The target was a lysozyme inhibitor LprI-like N-terminal domain-containing protein from Acinetobacter, possibly a single domain of it: MHFLSAIILTVGSLSAMAVNAQSGGSQAYNQCLNTSYGQNKIIITCIDKELKIQEKLLKKYYKSNLENNASHQKNLEQQHQLWLNRMKQQCHFGVTSSFIEIKQKKCLLEMTKERVYYYEMKQIGYK

The starting binder was a nanobody (VHH): QVQLVESGGGLVQAEGSLRLSCLVSGDISDSSDIGWYRQAPGKQREFVARIIMGFFIDYADSVRGRFTISKDNSKKTLYLQMGSLQPEDTAVYYCRLRDDGEYWGQGTQVTVSS

A model of the two together, with the target as the first chain:
């Protein structure tokens, strides 16, 4: 009993935490998906929660980039608008089912996460 | 909890217009998935229009070009401007908010006479 518990705690727990440690939102998102049992309504809820987190980060890092780069604000605003337009074009689906809703929201989630990363890297001094 | 209250439904002649409102007791910030659904008698509830993240707007093909969804965050209100109404648009229209859960209003009846 003690040997099995110790082994499980050291190997399983660390591996699970390492897989999900990239961001708090991603960890909660993966846990939500793991408890969905493939139910589309629950999967959509998981995506919605993660979208909300990523959208808050997007606004935070976009605002920070505007404030830290006053001399380039017009260019940053134009690039942000171009990104919004790309999202509208790439993620436009005629939603007719929960499966298509999941596809659309995953499209939105992935594009938002990529843009959050882009703004986060610019904030810390990378190009 | 979040509460949603629809209003603006009624009887209108074909080719007419109506504007529906949905008052939200909570914040309808840019992070919300908020939209309109409708249910005709004997049919399943169907998607009409929604706004995701405050800027991504999607419409059902059957209403594209005739309906316009919008929101006013300061008034905590979602709108649906319905134009070129047809008898097939007759339904109970529901406001839906998805945030940390799914919330529905009580619905408002829209009846389009021929």
């Amino acid at each position: 009993m003690h040997f099995l518990s110790a082994i499980i705690l050291t190997v399983g727990s660390l591996s699970a935490m390492a897989v999900n440690a990239q961001s708090g939102g991603s960890q909660a998102y993966n846990q939500c998906l793991n408890t969905s049992y493939g139910q589309n309504k629950i999967i959509i809820t998981c995506i919605d929660k993660e979208l909300k987190i990523q959208e808050k980060l997007l606004k935070k890092y976009y605002k920070s980039n505007l404030e830290n780069n006053a001399s380039h604000q017009k260019n940053l605003e134009q690039q942000h608008q171009l990104w919004l337009n790309r999202m509208k074009q790439q993620c436009h689906f005629g939603v007719t089912s929960s499966f298509i809703e999941i596809k659309q929201k995953k499209c939105l989630l992935e594009m938002t996460k990529e843009r959050v990363y882009y703004y986060e890297m610019k904030q810390i001094g990378y190009k | 909890q979040v509460q949603l209250v629809e209003s603006g439904g009624g009887l209108v002649q074909a080719e007419g217009s109506l504007r529906l409102s949905c008052l939200v007791s909570g914040d309808i910030s840019d992070s919300s998935d908020i939209g309109w659904y409708r249910q005709a008698p004997g049919k399943q509830r169907e998607f009409v229009a929604r706004i995701i993240m405050g800027f991504f707007i999607d419409y059902a093909d059957s209403v594209r070009g005739r309906f316009t969804i919008s929101k006013d965050n300061s008034k905590k209100t979602l709108y649906l401007q319905m134009g070129s109404l047809q008898p097939e648009d007759t339904a109970v229209y529901y406001c839906r908010l998805r945030d940390d859960g799914e919330y529905w209003g009580q619905g408002t009846q829209v009846t389009v006479s021929s």

The site was largely helical. It combined charged target residues, including Asp48, Lys52, Glu55, Glu101 and Lys105, with a nonpolar surface formed by Leu51, Leu84, Met87, Cys91 and Leu108, and a loop bearing His92, Phe93 and Val95. Numbering ran sequentially along each chain, without an antibody scheme. All structures and binding outcomes were computed rather than measured. In each round, a script made several swaps in the current lead, the best binder up to that point.

Round 1 introduced p.Ser31Ile + p.Asp58Ser + p.Glu102Asp. The original residues, respectively, lay against target Lys52, hydrogen-bonded to Gln104 and formed a salt bridge with Lys41. With these swaps, the target was predicted to find the binder a far looser partner, and they were dropped. Ser58 kept the hydrogen bond, but Ile31 only grazed target Glu55 and Asp102 had no steady partner. Binder Arg96 also lost its bridge to target Glu101, so accumulated polar losses may have been responsible.

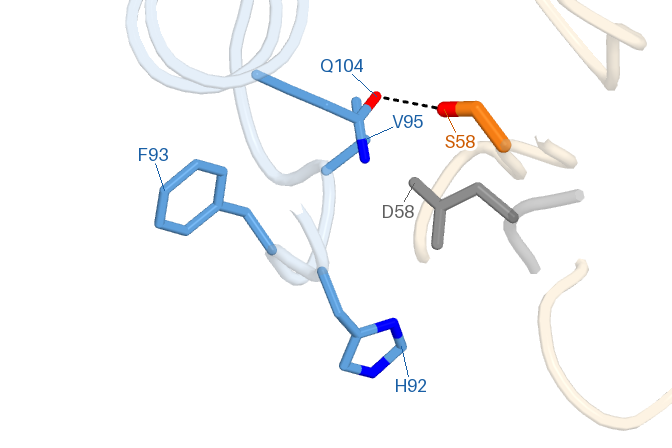
The p.Asp58Ser swap near target His92 and Gln104, with the old side chain gray, the new one orange and target residues blue. Each close-up shows one of several predicted models, with close polar atoms joined by dashes; the description keeps to bonds found in a majority of the models.

Round 2 tried p.Ser31Ala + p.Asp58Asn + p.Asp99Gly. Binder Ser31 and Asp99 had both met target Lys52, the latter through a salt bridge, while Asp58 bonded to target Gln104. Following these swaps, the binder was predicted to bind more strongly, and it became the current lead. Ala31 made a backbone hydrogen bond to target Lys52, Asn58 retained target Gln104, and binder Phe55 reached target Leu58. These contacts perhaps outweighed the lost bridge, although no single swap could be credited.

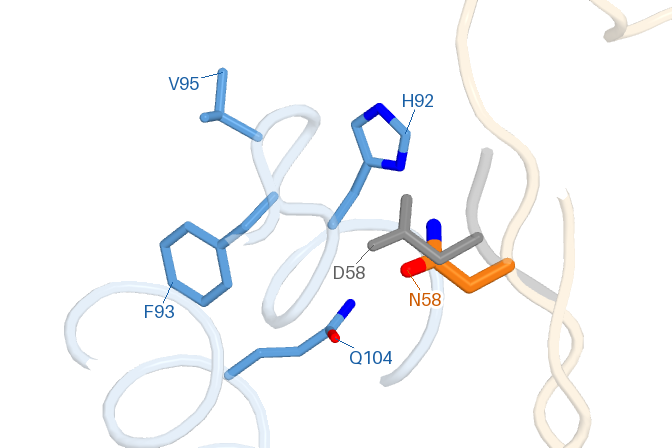
The p.Asp58Asn swap beside target Val95 and Gln104.

Round 3 combined p.Phe56Asn + p.Asn58Arg + p.Asp100Ser. Phe56 had rested on target Met87, Lys88, Cys91 and Leu108, Asn58 had bonded to target Gln104, and Asp100 had skimmed target Thr45 and Lys49. Predicted binding worsened sharply, and the lead was retained. The variant could not be placed reliably, plausibly because a small amide could not cover the nonpolar surface as the ring had.

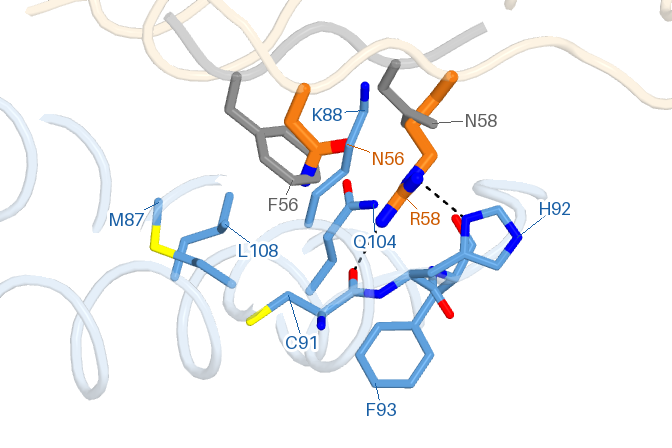
The p.Phe56Asn + p.Asn58Arg swaps with target Met87, Cys91, Gln104 and Leu108.

Round 4 made p.Phe56Met + p.Asn58Ser + p.Arg98Ser, altering the same two CDR2 contacts together with Arg98, which had engaged target Ile44, Thr45 and Asp48. The target was expected to find this a much looser partner, and it was discarded. Met56 touched only target Lys88 and His92, Ser58 had no lasting contact, and Ser98 reduced the salt bridge with target Asp48 to a hydrogen bond. Both packing and charge pairing appeared to suffer.

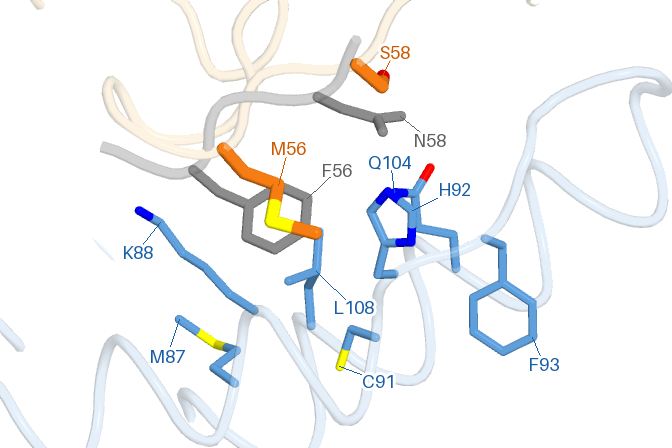
The p.Phe56Met + p.Asn58Ser swaps with target Lys88, His92 and Gln104.

Round 5 introduced p.Asp30Arg + p.Ser32His + p.Asn58Asp. Asp30 had brushed target Lys52 and Lys56, Ser32 had hydrogen-bonded to the backbone of target Asp48, and Asn58 to target Gln104. Following the swaps, the binder was modelled as binding far more weakly, and none was kept. His32 lay against target Asp48 and Lys52, and Asp58 added a bond to target His92. The hydrogen bonds from binder positions 31 and 32 disappeared, however, which may have cost more.

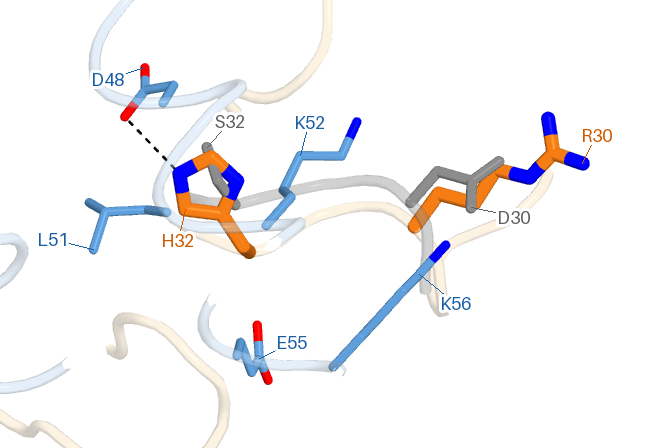
The p.Asp30Arg + p.Ser32His swaps near target Asp48, Lys52 and Lys56.

In round 6, p.Gly54Asp + p.Gly99Asp replaced two glycines, the first lightly touching target Glu55 and the second target Thr45, Asp48 and Lys49. Computed binding worsened, leaving the lead in place. The aspartates formed salt bridges with target Lys59 and Lys52, respectively, but Asp54 also approached the like charge of target Glu55, and binder Ala31 lost its backbone bond. The new bridges apparently did not repay these costs.

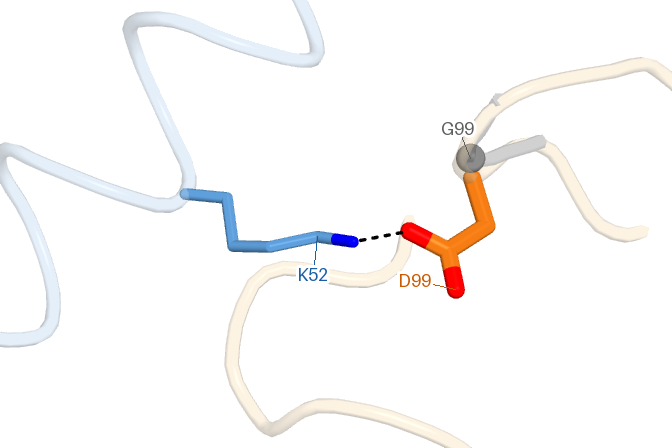
The p.Gly99Asp swap beside target Lys52.

Round 7 tested p.Phe55Leu + p.Arg96Leu + p.Arg98Ser. Phe55 had covered target Leu58, Leu84 and Met87, while the arginines paired with target Glu101 and Asp48. The target was predicted to hold this variant far more loosely, and it was set aside. No dependable pose emerged, but removing two positive partners of target acids while shrinking a nonpolar contact offered a reasonable explanation.

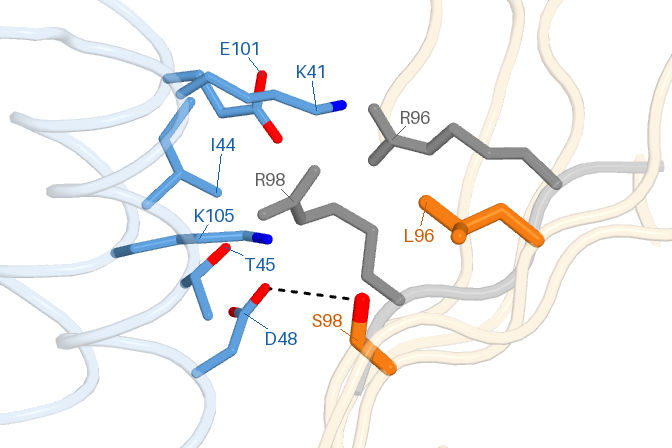
The p.Arg96Leu + p.Arg98Ser swaps with target Asp48, Glu101 and Lys105.

Round 8 applied p.Asp33Tyr + p.Gly54Leu, where Asp33 had formed a salt bridge with target Lys105 and Gly54 had grazed target Glu55. Following these swaps, the binder was expected to bind much more weakly, so the lead stood. Its placement was uncertain. Loss of the charge pair, added bulk or both could have been responsible.

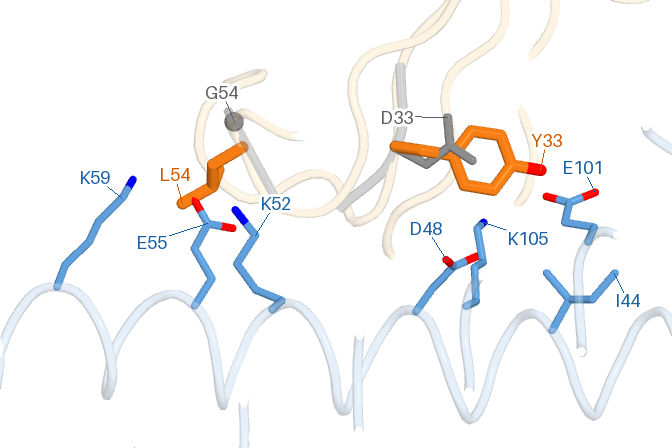
The p.Asp33Tyr + p.Gly54Leu variant laid onto the lead's pose, near target Asp48, Glu55 and Lys105.

Round 9 brought p.Arg50Pro + p.Phe55Ser + p.Gly99Gln. Arg50 had engaged target Glu101 and Gln104, Phe55 the nonpolar patch around target Leu84, and Gly99, faintly, the helix bearing target Asp48. Modelled binding fell steeply, and the swaps were dropped. The complex was too uncertain to interpret, although proline could have distorted the strand entering CDR2, and serine offered little nonpolar surface.

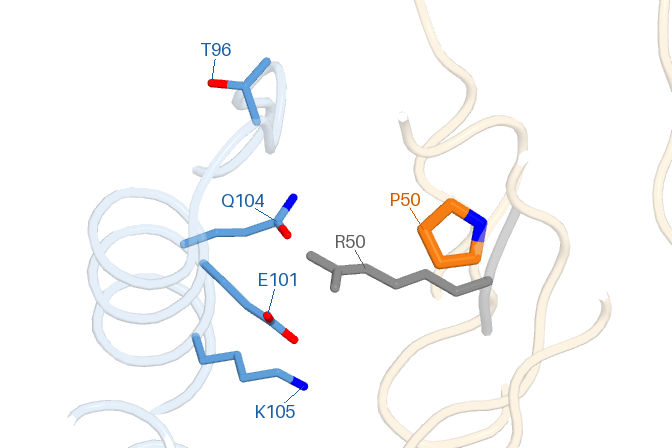
The p.Arg50Pro swap near target Glu101, Gln104 and Lys105.

Round 10 paired p.Asp33His + p.Met53Ile. Asp33 had bridged to target Lys105, and Met53 had lain across target Leu51 and Glu55. The target was predicted to find the result a far looser partner, and it was not retained. No reliable arrangement was found. As in round 8, removal of the acid at binder position 33 was a possible cause, though branched isoleucine might also have fitted less well than flexible methionine.

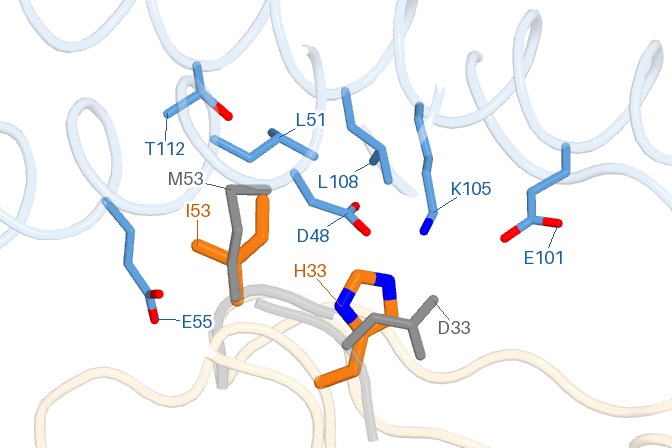
The p.Asp33His + p.Met53Ile swaps with target Leu51, Glu55 and Lys105.

Round 11 made p.Ala31Phe + p.Gly54Asp. Ala31 had supplied the backbone bond to target Lys52, and Gly54 had skirted target Glu55. Following the swaps, the binder was computed to bind more weakly, and the lead was unchanged. Phe31 merely brushed target Lys52, while Asp54 again sat between target Lys59 and Glu55. As in round 6, a new bridge seemed not to offset losses that included the backbone bond.

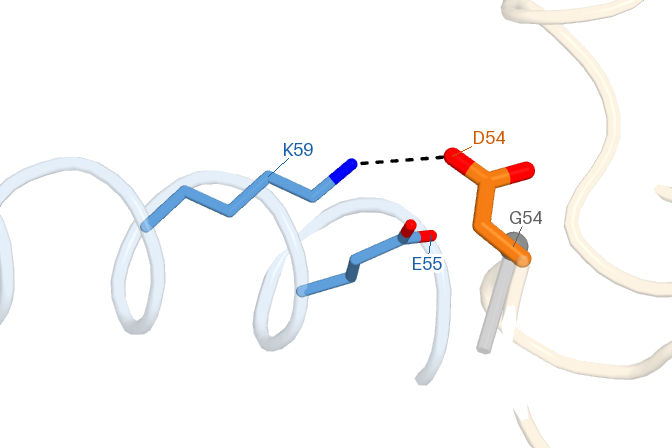
The p.Gly54Asp swap beside target Glu55 and Lys59.

In round 12, p.Ser32Asp + p.Arg98Ser changed two partners of target Asp48, one bonded to its backbone and the other paired with its charge. Predicted binding deteriorated greatly, and both swaps were discarded. There was no trustworthy pose, but adding an acid beside that aspartate while removing its counter-charge would probably have been repulsive.

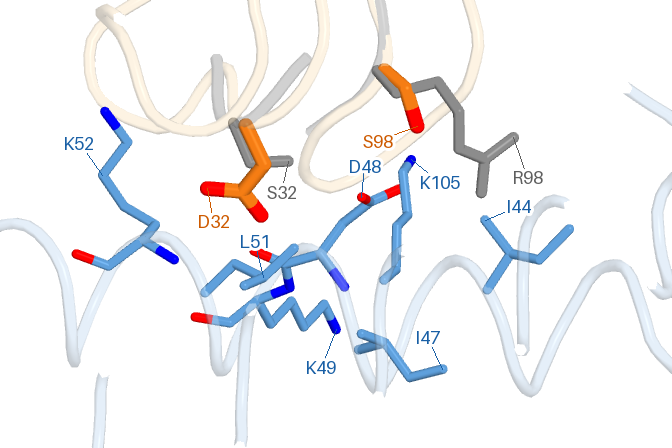
The p.Ser32Asp + p.Arg98Ser variant laid onto the lead's pose, near target Ile44, Asp48 and Lys52.

Round 13 tried p.Ser32Gly + p.Asn58Asp, at residues that had hydrogen-bonded to target Asp48 and Gln104. The target was expected to hold this binder much more loosely, and the lead remained. Asp58 bonded to target His92 and Gln104, but Gly32 made no stable contact and binder Ala31 lost its backbone bond. Glycine may have left this stretch of CDR1 poorly anchored.

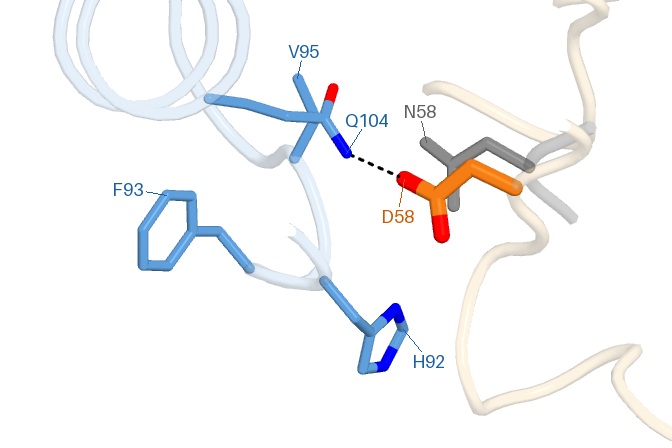
The p.Asn58Asp swap near target His92 and Gln104.

Round 14 introduced p.Asp30Trp + p.Ser32Ile + p.Gly54Asp. Ser32 had contacted target Asp48, whereas Asp30 had only skimmed target Lys52 and Lys56, and Gly54 target Glu55. Following these swaps, the binder was predicted to bind more strongly, and all three entered the current lead. Ile32 nestled among target Asp48, Leu51, Lys52 and Glu55, Trp30 scarcely reached target Lys52, and Asp54 bridged to target Lys59. Because Asp54 had twice appeared in poorer variants, the broader packing of isoleucine was the likeliest contributor, though it was never tested alone.

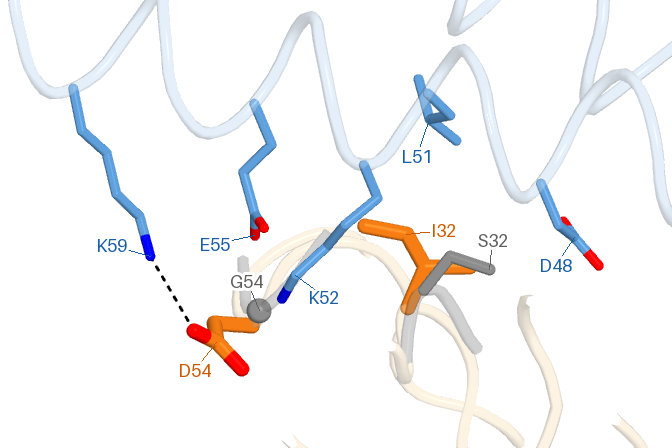
The p.Ser32Ile + p.Gly54Asp swaps with target Leu51, Lys52, Glu55 and Lys59.

Round 15 tested p.Ile32Asp + p.Gly99Arg. Ile32 had occupied the niche beside target Leu51, and Gly99 had lightly met target Thr45 and Asp48. Computed binding worsened markedly, and neither swap was kept. The variant found no convincing pose, consistent with an acid being unsuitable between target Asp48 and Glu55, or with crowding by the arginine.

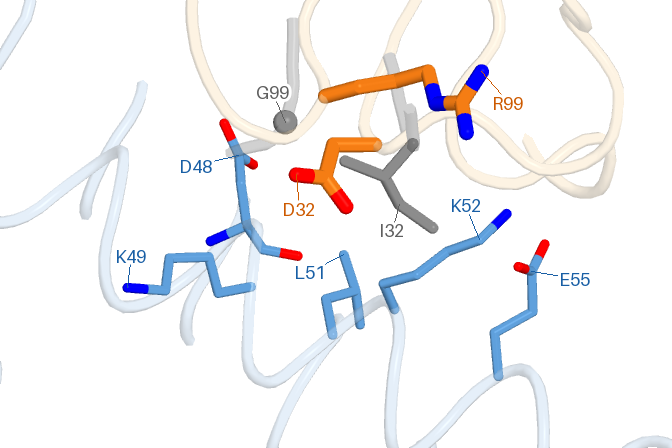
The p.Ile32Asp + p.Gly99Arg variant laid onto the lead's pose, near target Asp48, Leu51 and Glu55.

Round 16 applied p.Arg98Ile + p.Gly99Lys. Arg98 had hydrogen-bonded to target Thr45 and the Lys41 backbone and bridged to Asp48, with binder Gly99 in slight contact alongside. The target was predicted to find this a far looser partner, and the lead was retained. The binding geometry was unresolved, and a neighboring lysine apparently could not stand in for the arginine.

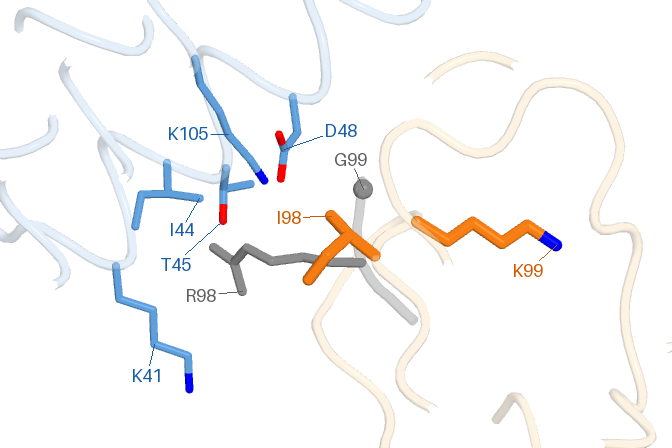
The p.Arg98Ile + p.Gly99Lys swaps with target Lys41, Thr45 and Asp48.

Round 17 combined p.Arg50Asp + p.Glu102Asp. Arg50 had paired with target Glu101 while lying near the like charge of target Lys105, and Glu102 had paired with target Lys41. Following the swaps, the binder was modelled as binding more strongly and became the current lead. Neither aspartate contacted the target steadily, and binder Arg98 shifted its bridge from target Asp48 to Glu101. Less positive charge around target Lys105 may have helped, but the contacts alone did not explain the gain.

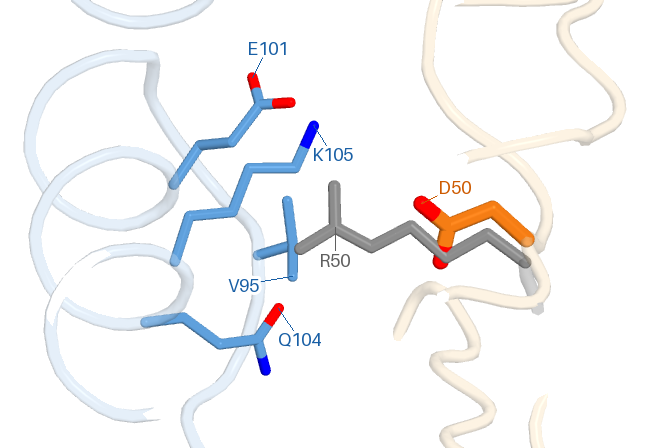
The p.Arg50Asp swap near target Glu101 and Lys105.

Round 18 made p.Asp54Phe + p.Asn58Asp + p.Arg98Thr. Asp54 had bridged to target Lys59, Asn58 had met target Val95 and Gln104, and Arg98 had paired with target Glu101. Predicted binding worsened greatly, and the swaps were dropped. Phe54 spread over target Glu55, Leu58 and Lys59, and Asp58 bonded to target His92 and Gln104, but Thr98 made only glancing contacts. The two lost salt bridges may have outweighed the added packing.

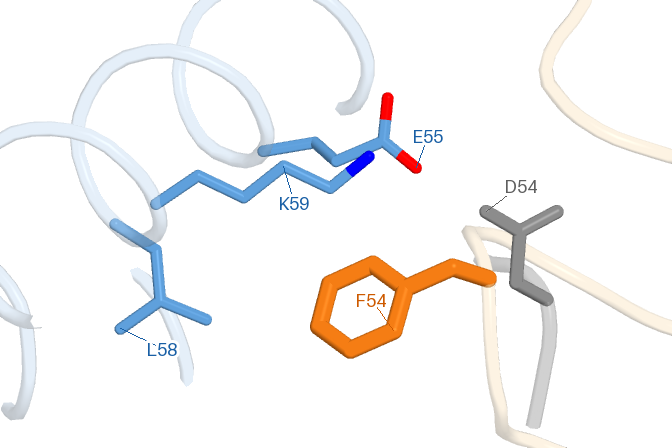
The p.Asp54Phe swap with target Glu55, Leu58 and Lys59.

The best design was therefore the lead from round 17, which carried p.Asp30Trp + p.Ser31Ala + p.Ser32Ile + p.Arg50Asp + p.Gly54Asp + p.Asp58Asn + p.Asp99Gly + p.Glu102Asp. It had a confidently modelled interface and was predicted to bind far better than the starting nanobody: QVQLVESGGGLVQAEGSLRLSCLVSGDISWAIDIGWYRQAPGKQREFVADIIMDFFINYADSVRGRFTISKDNSKKTLYLQMGSLQPEDTAVYYCRLRGDGDYWGQGTQVTVSS

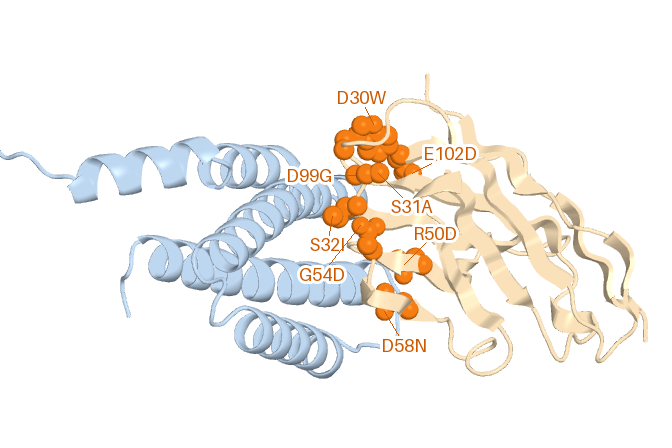
The final complex, with the target pale blue, the binder pale orange and side chains differing from the start as orange spheres.

Taken together, the predictions favored a nonpolar CDR2 core, with binder Ile52, Met53, Phe55 and Phe56 covering target Leu51, Leu84, Met87, Cys91 and Leu108. Around it, they favored a small Ala31 whose backbone reached target Lys52, an aliphatic Ile32, an acidic Asp33 facing target Lys105, a neutral Asn58 amide at target Gln104, and Arg98 within reach of a target acid, followed by Gly99. They disfavored variants that replaced either phenylalanine, Asp33 or Arg98, or that placed bulk at binder position 31 or an acid at 32, and extra salt bridges were no guarantee of improvement. Because swaps always came in groups, each of these preferences remained an inference.